The target is an ATP-binding protein from Nitrospirota.

Target sequence: MKETLLEIPSHPKYLSVVRSVIKKLCEIFNVEDSITEDLKLAVDEACTNIIRHAYRDDFTRKISIRLRVSRRRFQAIIEDDGEQTPEQALRGRDLDDVRPGGLGMHFIKKTFDEVRYERHKDINRLTLSREL

Starting nanobody, numbered sequentially rather than by an antibody scheme: EVQLQESGGGLVQAGGSLRLSCAASGSISSLYGMGWYRQAPGKQREVVAVIMGTSFTFYVDSVKGRFTISRDNAKNTVYLQMNSLKPEDTAVYYCNVRDMDKGYKQEWGKGTLVTVSS

Modelled complex:
């Protein structure tokens, strides 16, 4: 399967480029609109987490995004060279905690069948996969 | 900049119902997270209900079965239907939205007061 590779600066204003590419790839493979919207949102949330937490709002870094889309599967592989995400943050906030914020990881896990996080040397890799 | 206008608050007796509305206007491209939070006097602001995307809704346990969050994307409006209201629901209710083109920055409304009398 061929992939589309994006490398963007670690600034929120470039996330619209990622969303546009996802939208077009999903259109090519006739992915349902509601699913396409959730995929765009979940990948955007993942990149936002990298900017805020892995890079601590350092907007001079880069995020690598590999997109593999077919009629049956969507996969995003998102890499950064920032700080490793703690395991507690990968679980998301406790849903009994009534304070604002922290629901983004739960949305990501609702959107994707597989959420895998790995660190190799100085590269963090988040793999997001779902059947279509 | 996104502007939020909450409405629908007021005084109601216990057991009654209210419907809150929050209309978003201004520089909006795509709202992805919408929610209602509340703050009672002397307490921290807490989540009440949130919609993210098309497939995720969340309710705090104290309102499950009584409150329903919904949205109208054509009007950029989020609603909170509040049934079987209790005095403990008395608070200022705040609308919160996130626009995809604004990254992780959230926008907050000014709040609408809900008072539930016994």
């Amino acid at each position: 399967m061929k992939e589309t590779l994006l490398e963007i600066p670690s600034h929120p204003k470039y996330l619209s480029v990622v969303r546009s590419v996802i939208k077009k790839l999903c259109e090519i493979f006739n992915v349902e609109d509601s699913i396409t919207e959730d995929l765009k949102l979940a990948v955007d949330e993942a990149c936002t987490n990298i900017i805020r937490h892995a890079y601590r709002d350092d907007f001079t870094r880069k995020i690598s995004i590999r997109l593999r889309v077919s009629r049956r599967r969507f996969q995003a592989i998102i890499e950064d060279d920032g700080e490793q995400t703690p395991e507690q943050a990968l679980r998301g906030r406790d849903l009994d905690d009534v304070r604002p914020g922290g629901l983004g990881m739960h949305f990501i896990k609702k959107t994707f069948d597989e959420v895998r996080y790995e660190r190799h040397k100085d590269i963090n890799r988040l793999t997001l996969s779902r059947e279509l | 900049e996104v502007q939020l206008q909450e409405s629908g608050g007021g005084l109601v007796q216990a057991g009654g119902s209210l419907r809150l509305s929050c209309a978003a206007s201004g520089s909006i491209s795509s709202l992805y997270g919408m929610g209602w939070y509340r703050q009672a006097p002397g307490k921290q602001r807490e989540v009440v209900a949130v919609i993210m995307g098309t497939s995720f809704t969340f309710y705090v346990d104290s309102v499950k079965g009584r409150f329903t969050i919904s949205r109208d994307n054509a009007k950029n409006t989020v609603y909170l239907q509040m049934n079987s209201l209790k005095p403990e629901d008395t608070a200022v209710y705040y609308c919160n939205v996130r626009d995809m083109d604004k990254g992780y920055k959230q926008e907050w409304g000014k709040g609408t007061l809900v008072t539930v009398s016994s």

Every structure and binding effect described here is predicted by computation, not measured.

## Design 1

Q: Is p.Thr54His + p.Phe58Tyr + p.Asp101His a gain or a loss for binding?

A: A predicted loss against the starting binder, which remains the reference. In CDR2, His54 lacks threonine's hydrogen bonds to the target's Ser34 backbone and Asp38 side chain, while Tyr58 gains one to the target's Leu95 backbone but leaves Leu103. In CDR3, His101 reduces a salt bridge with target Arg19 to a hydrogen bond. Any of these could contribute.

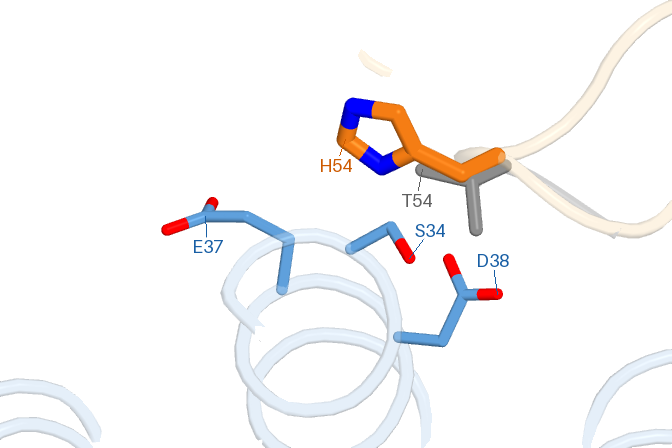
p.Thr54His beside target Ser34, Glu37 and Asp38, with the old side chain gray, the new one orange and the target blue. The close-ups each come from a single predicted structure, whose polar contacts are dashed; the text goes by what most predictions agree on, which may be fewer bonds.

## Design 2

Q: How does p.Ile28Thr + p.Thr54Ser + p.Arg98Tyr alter recognition of the target?

A: Predicted recognition worsens. Ser54 holds target Asp38 but loses Ser34, and neighbouring Ser55 lets go of Asp38. In CDR3, uncharged Tyr98 forfeits arginine's salt bridge to target Glu45. CDR1 position 28 makes no lasting contact either way.

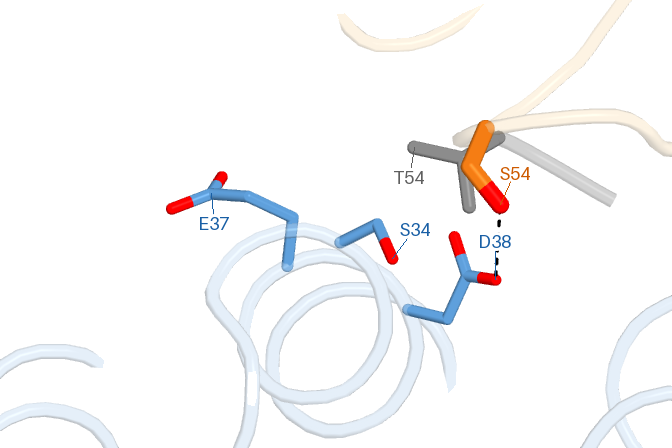
p.Thr54Ser with target Ser34, Glu37 and Asp38.

## Design 3

Q: Suppose we introduce p.Tyr104Gln. What happens to binding?

A: It is expected to improve, and this becomes the reference. The CDR3 tyrosine lay against target Thr48 and Arg52 and hydrogen-bonded to Asp57. Glutamine keeps Thr48 and instead bonds to Asp44 and Glu45. Its flexible amide, a good hydrogen-bond donor, seems better suited to this acidic stretch of helix.

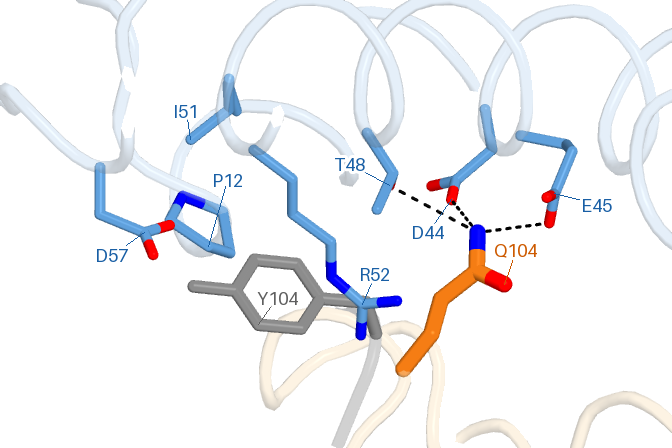
p.Tyr104Gln among target Asp44, Glu45, Thr48, Arg52 and Asp57.

## Design 4

Q: Would p.Ser30Met + p.Arg98Ser + p.Gln104Asn make the binder better?

A: Probably not; it is predicted to be worse. Asn104 still bonds to target Glu45 but loses Asp44 and Thr48, perhaps because it is shorter. Met30 in CDR1 only grazes the target, and position 98 has no stable contact here, before or after. The individual effects cannot be separated.

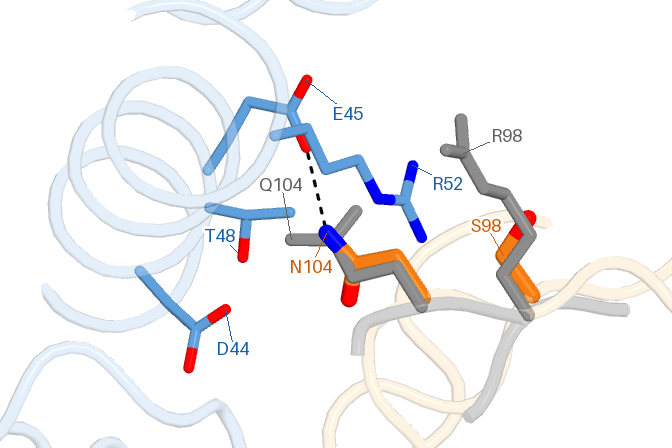
p.Gln104Asn and p.Arg98Ser near target Asp44, Glu45, Thr48 and Arg52.

## Design 5

Q: Would you call p.Gly53Asp a gain or a loss?

A: A large predicted loss. This CDR2 glycine sits just within reach of target Asp38, Leu41 and Phe107. With aspartate, the complex cannot be modelled reliably, so we can only infer crowding, possibly with repulsion from Asp38.

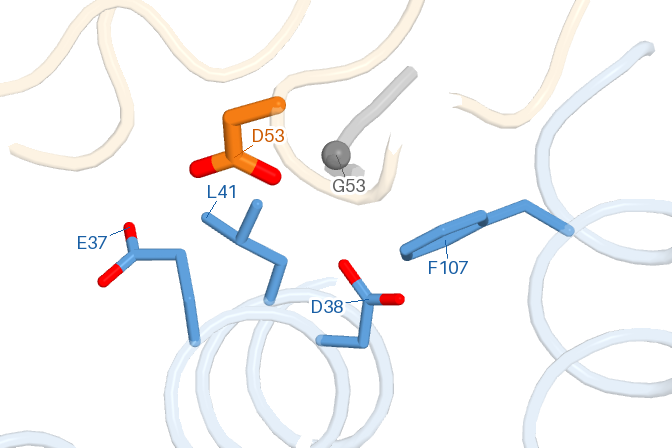
p.Gly53Asp laid onto the earlier design's pose, near target Glu37, Asp38, Leu41 and Phe107.

## Design 6

Q: What does p.Tyr32Lys + p.Gly33Thr + p.Gln106Met do to recognition?

A: Modelled recognition improves, so all three are carried forward. In CDR1, Lys32 gives up tyrosine's contacts with target Glu45 and Phe107, keeps Leu41 and forms a salt bridge with Glu37. Thr33 brushes Leu41. In CDR3, Met106 meets target Pro100, where glutamine had no partner. Both the charge pairing and the nonpolar contact may help, but neither is tested alone.

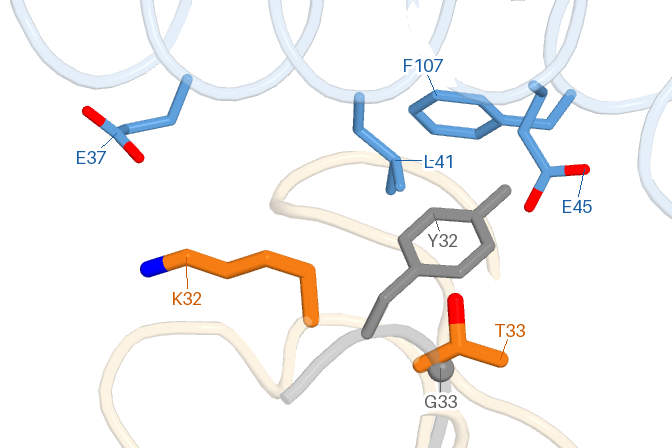
p.Tyr32Lys and p.Gly33Thr with target Glu37, Leu41, Glu45 and Phe107.

## Design 7

Q: Suppose the binder carries p.Met52Tyr + p.Lys102Asp + p.Lys105Thr. How does it fare?

A: Predicted binding weakens sharply. In CDR2, Tyr52 keeps target Leu103 and Phe107 and bonds to the Gly104 backbone, but loses Glu45. The binder's Lys32 swaps Glu37 and Leu41 for Asp44 and Glu45. The replaced CDR3 lysines made little or no contact, though their charge may have suited this acidic face. A rigid ring may also fit less well than methionine.

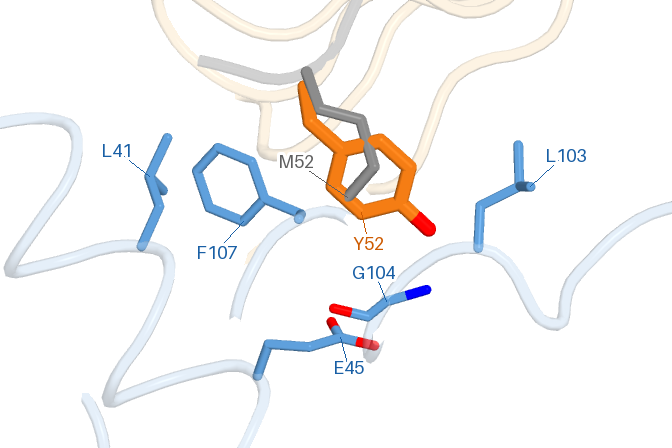
p.Met52Tyr among target Leu41, Glu45, Leu103, Gly104 and Phe107.

## Design 8

Q: Would p.Met34Leu make a better binder?

A: Probably, yes: it is predicted to be better and becomes the reference. Neither residue at this CDR1 position has a lasting hold on the target, so contacts do not explain the gain. Leucine might support the loop from within.

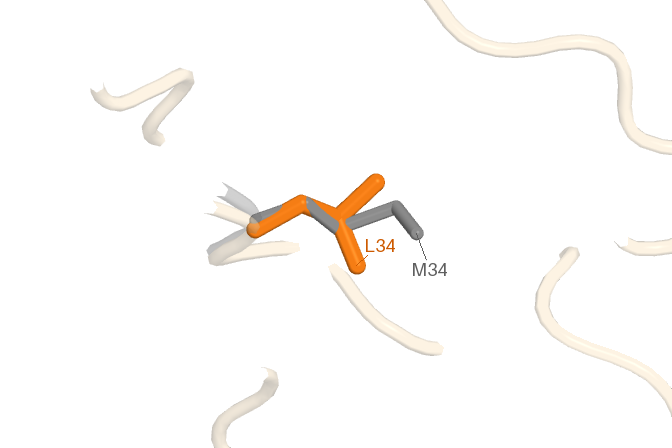
p.Met34Leu, with no target residue close enough to draw.

## Design 9

Q: Is p.Phe56Gln a gain or a loss, in your view?

A: A large computed loss. The CDR2 phenylalanine rests against target His106, Phe107 and Lys110, and glutamine loses His106. The binder shifts, breaking the bonds from its Thr54 to target Ser34 and its Ser55 to Asp38. A broad nonpolar ring probably seats this loop better than an amide does.

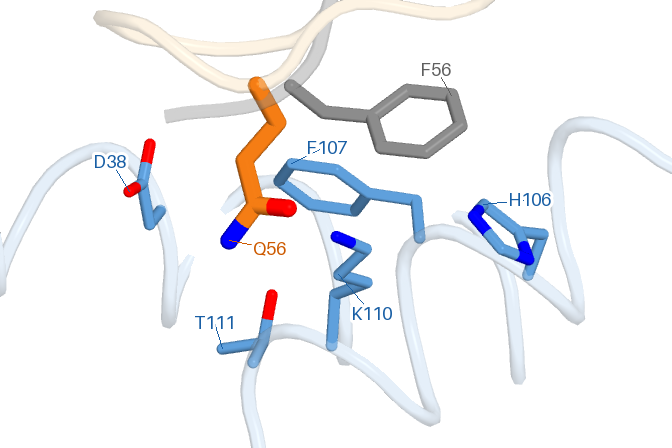
p.Phe56Gln facing target His106, Phe107 and Lys110.

## Design 10

Q: How does p.Gly53Ile affect recognition?

A: It worsens greatly in the prediction. Of glycine's target neighbours, isoleucine grazes only Leu41. The binder moves, pulling its Met52 off target Leu103 and its Thr54 off Ser34. Isoleucine is uncharged, which suggests that bulk, or the loss of glycine's backbone freedom, is problem enough.

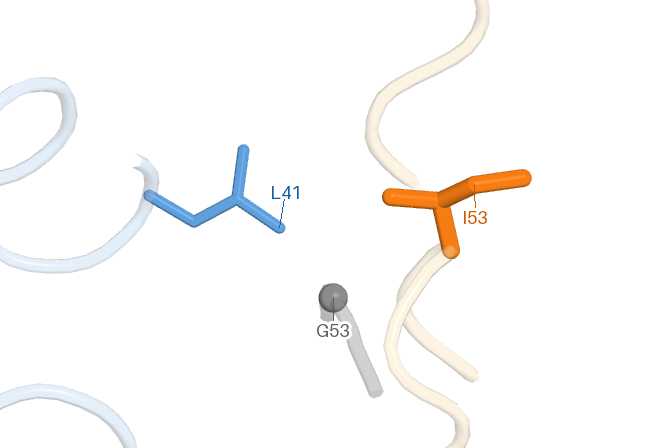
p.Gly53Ile near target Leu41, with the old binder laid onto the new pose.

## Design 11

Q: Suppose we make p.Lys32Phe + p.Ser55His + p.Met106Leu. What follows?

A: Binding is expected to weaken. Phe32 touches target Glu37 without a salt bridge and leaves Leu41, while Leu106 loses target Pro100. In CDR2, His55 keeps a bond to target Asp38 and adds Phe107, Lys110 and Thr111, but binder Thr54 loses its bond to Ser34, and binder Gln104 its bond to Glu45. The losses apparently outweigh the additions.

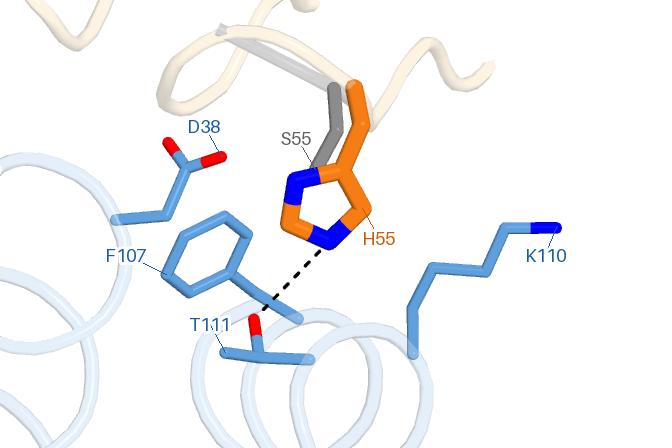
p.Ser55His with target Asp38, Phe107, Lys110 and Thr111.

## Design 12

Q: Would p.Phe58Leu improve the binder?

A: Probably not; the prediction is worse. Phenylalanine spans target Leu95 and Leu103, whereas leucine contacts His106 instead, and binder Ser55 loses its bond to Asp38. Being hydrophobic seems insufficient without the ring's reach.

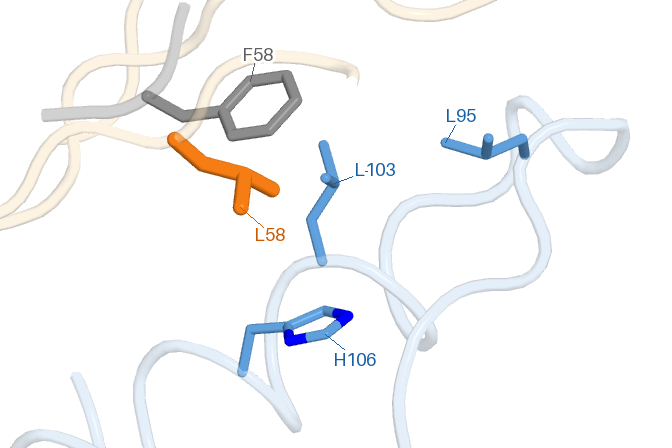
p.Phe58Leu with target Leu95, Leu103 and His106.

## Design 13

Q: Does p.Gln104Ser count as a gain or a loss?

A: A modelled loss. Serine only brushes target Thr48 and Arg52, giving up glutamine's hydrogen bonds to Asp44, Glu45 and Arg52. Binder Lys32 picks up the two acids but leaves Leu41. Serine is polar, yet presumably too short.

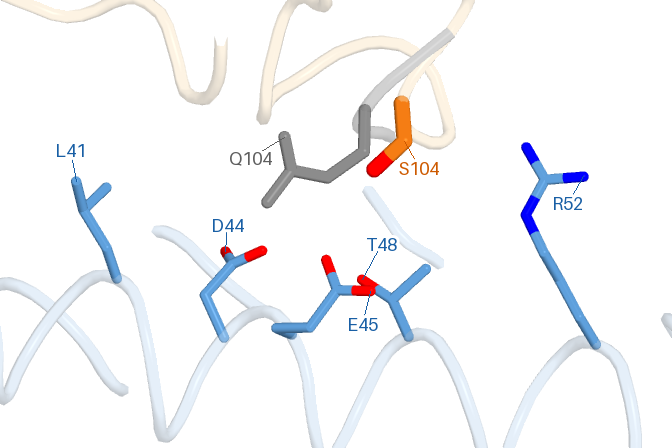
p.Gln104Ser near target Asp44, Glu45, Thr48 and Arg52.

## Design 14

Q: How does p.Gly53Lys + p.Met100Tyr + p.Gln104Leu alter recognition?

A: Predicted recognition is far worse. In CDR3, Tyr100 retains methionine's contacts with target Arg19, Leu41 and Asp44, but Leu104 cannot hydrogen-bond to the acids. Lys53 finds no partner, and the binder shifts, its Met52 leaving target Leu103 and its Thr54 leaving Ser34. That echoes p.Gly53Ile, though the blame may be shared.

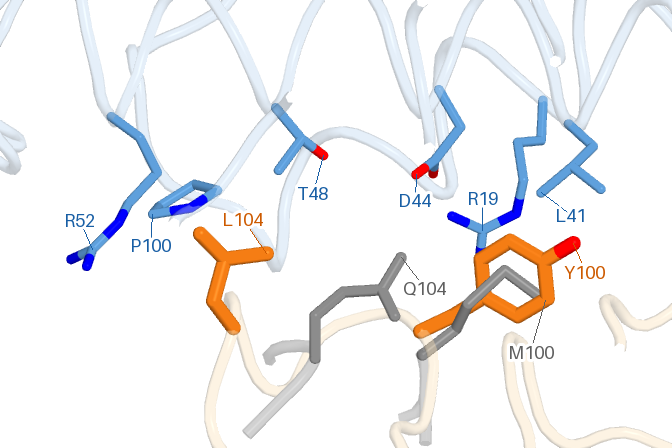
p.Gln104Leu and p.Met100Tyr near target Arg19, Leu41, Asp44, Thr48 and Arg52, with the old binder laid onto the new pose.

## Design 15

Q: Suppose we introduce p.Gly53His. What becomes of binding?

A: It is predicted to weaken greatly. Histidine merely skims target Glu37 and Leu41, and again binder Met52 loses Leu103 and Thr54 loses Ser34. Acidic, aliphatic, basic and aromatic replacements all fare badly, suggesting little room for a side chain.

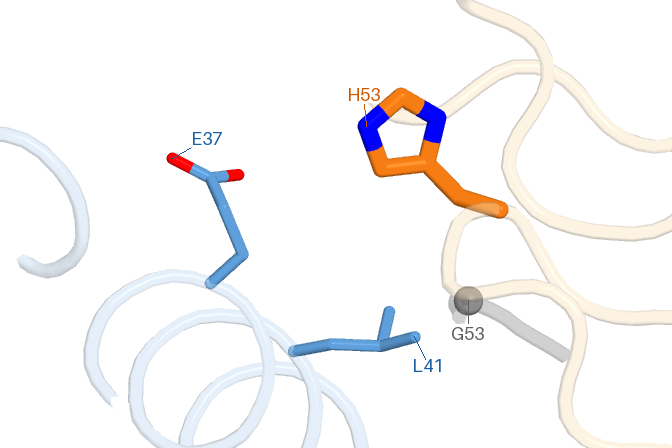
p.Gly53His near target Glu37 and Leu41, with the old binder laid onto the new pose.

## What the target wants

Design 8 is the best overall, carrying p.Tyr32Lys + p.Gly33Thr + p.Met34Leu + p.Tyr104Gln + p.Gln106Met. It is predicted to be far better than the start, with a confidently modelled interface.

Final sequence: EVQLQESGGGLVQAGGSLRLSCAASGSISSLKTLGWYRQAPGKQREVVAVIMGTSFTFYVDSVKGRFTISRDNAKNTVYLQMNSLKPEDTAVYYCNVRDMDKGQKMEWGKGTLVTVSS

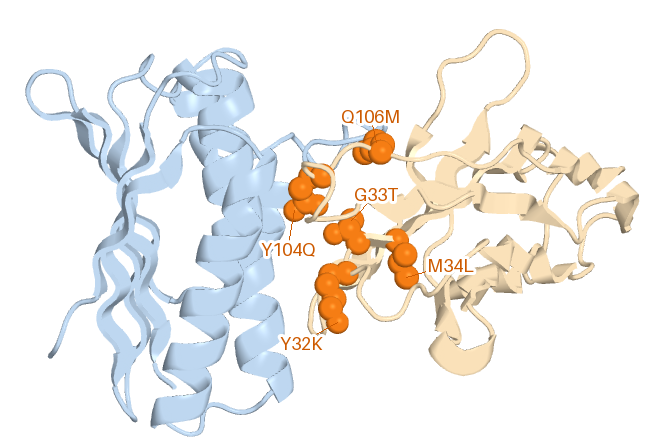
The final complex, with the target pale blue, the binder pale orange and side chains that differ from the start as orange spheres.

The predictions favor hydrogen-bond donors and positive charge along the target's acidic face: binder Gln104 at Asp44 and Glu45, Lys32 at Glu37, Arg98 at Glu45, and small hydroxyl-bearing Thr54 and Ser55 at Asp38. Binder Asp101 complements target Arg19.

They favor nonpolar side chains elsewhere: binder Phe56 against target His106 and Phe107, Phe58 across Leu95 and Leu103, Met52 against Leu103 and Phe107, and Met100 against Leu41. Binder Tyr37, Val47 and Met106 hold the target loop containing Val98 and Pro100. Of these roles, only those of positions 56, 58 and 104 are probed by single changes, and Leu34 helps without a lasting contact.

The predictions advise against shortening Gln104, removing the rings at 56 or 58 and, above all, replacing Gly53.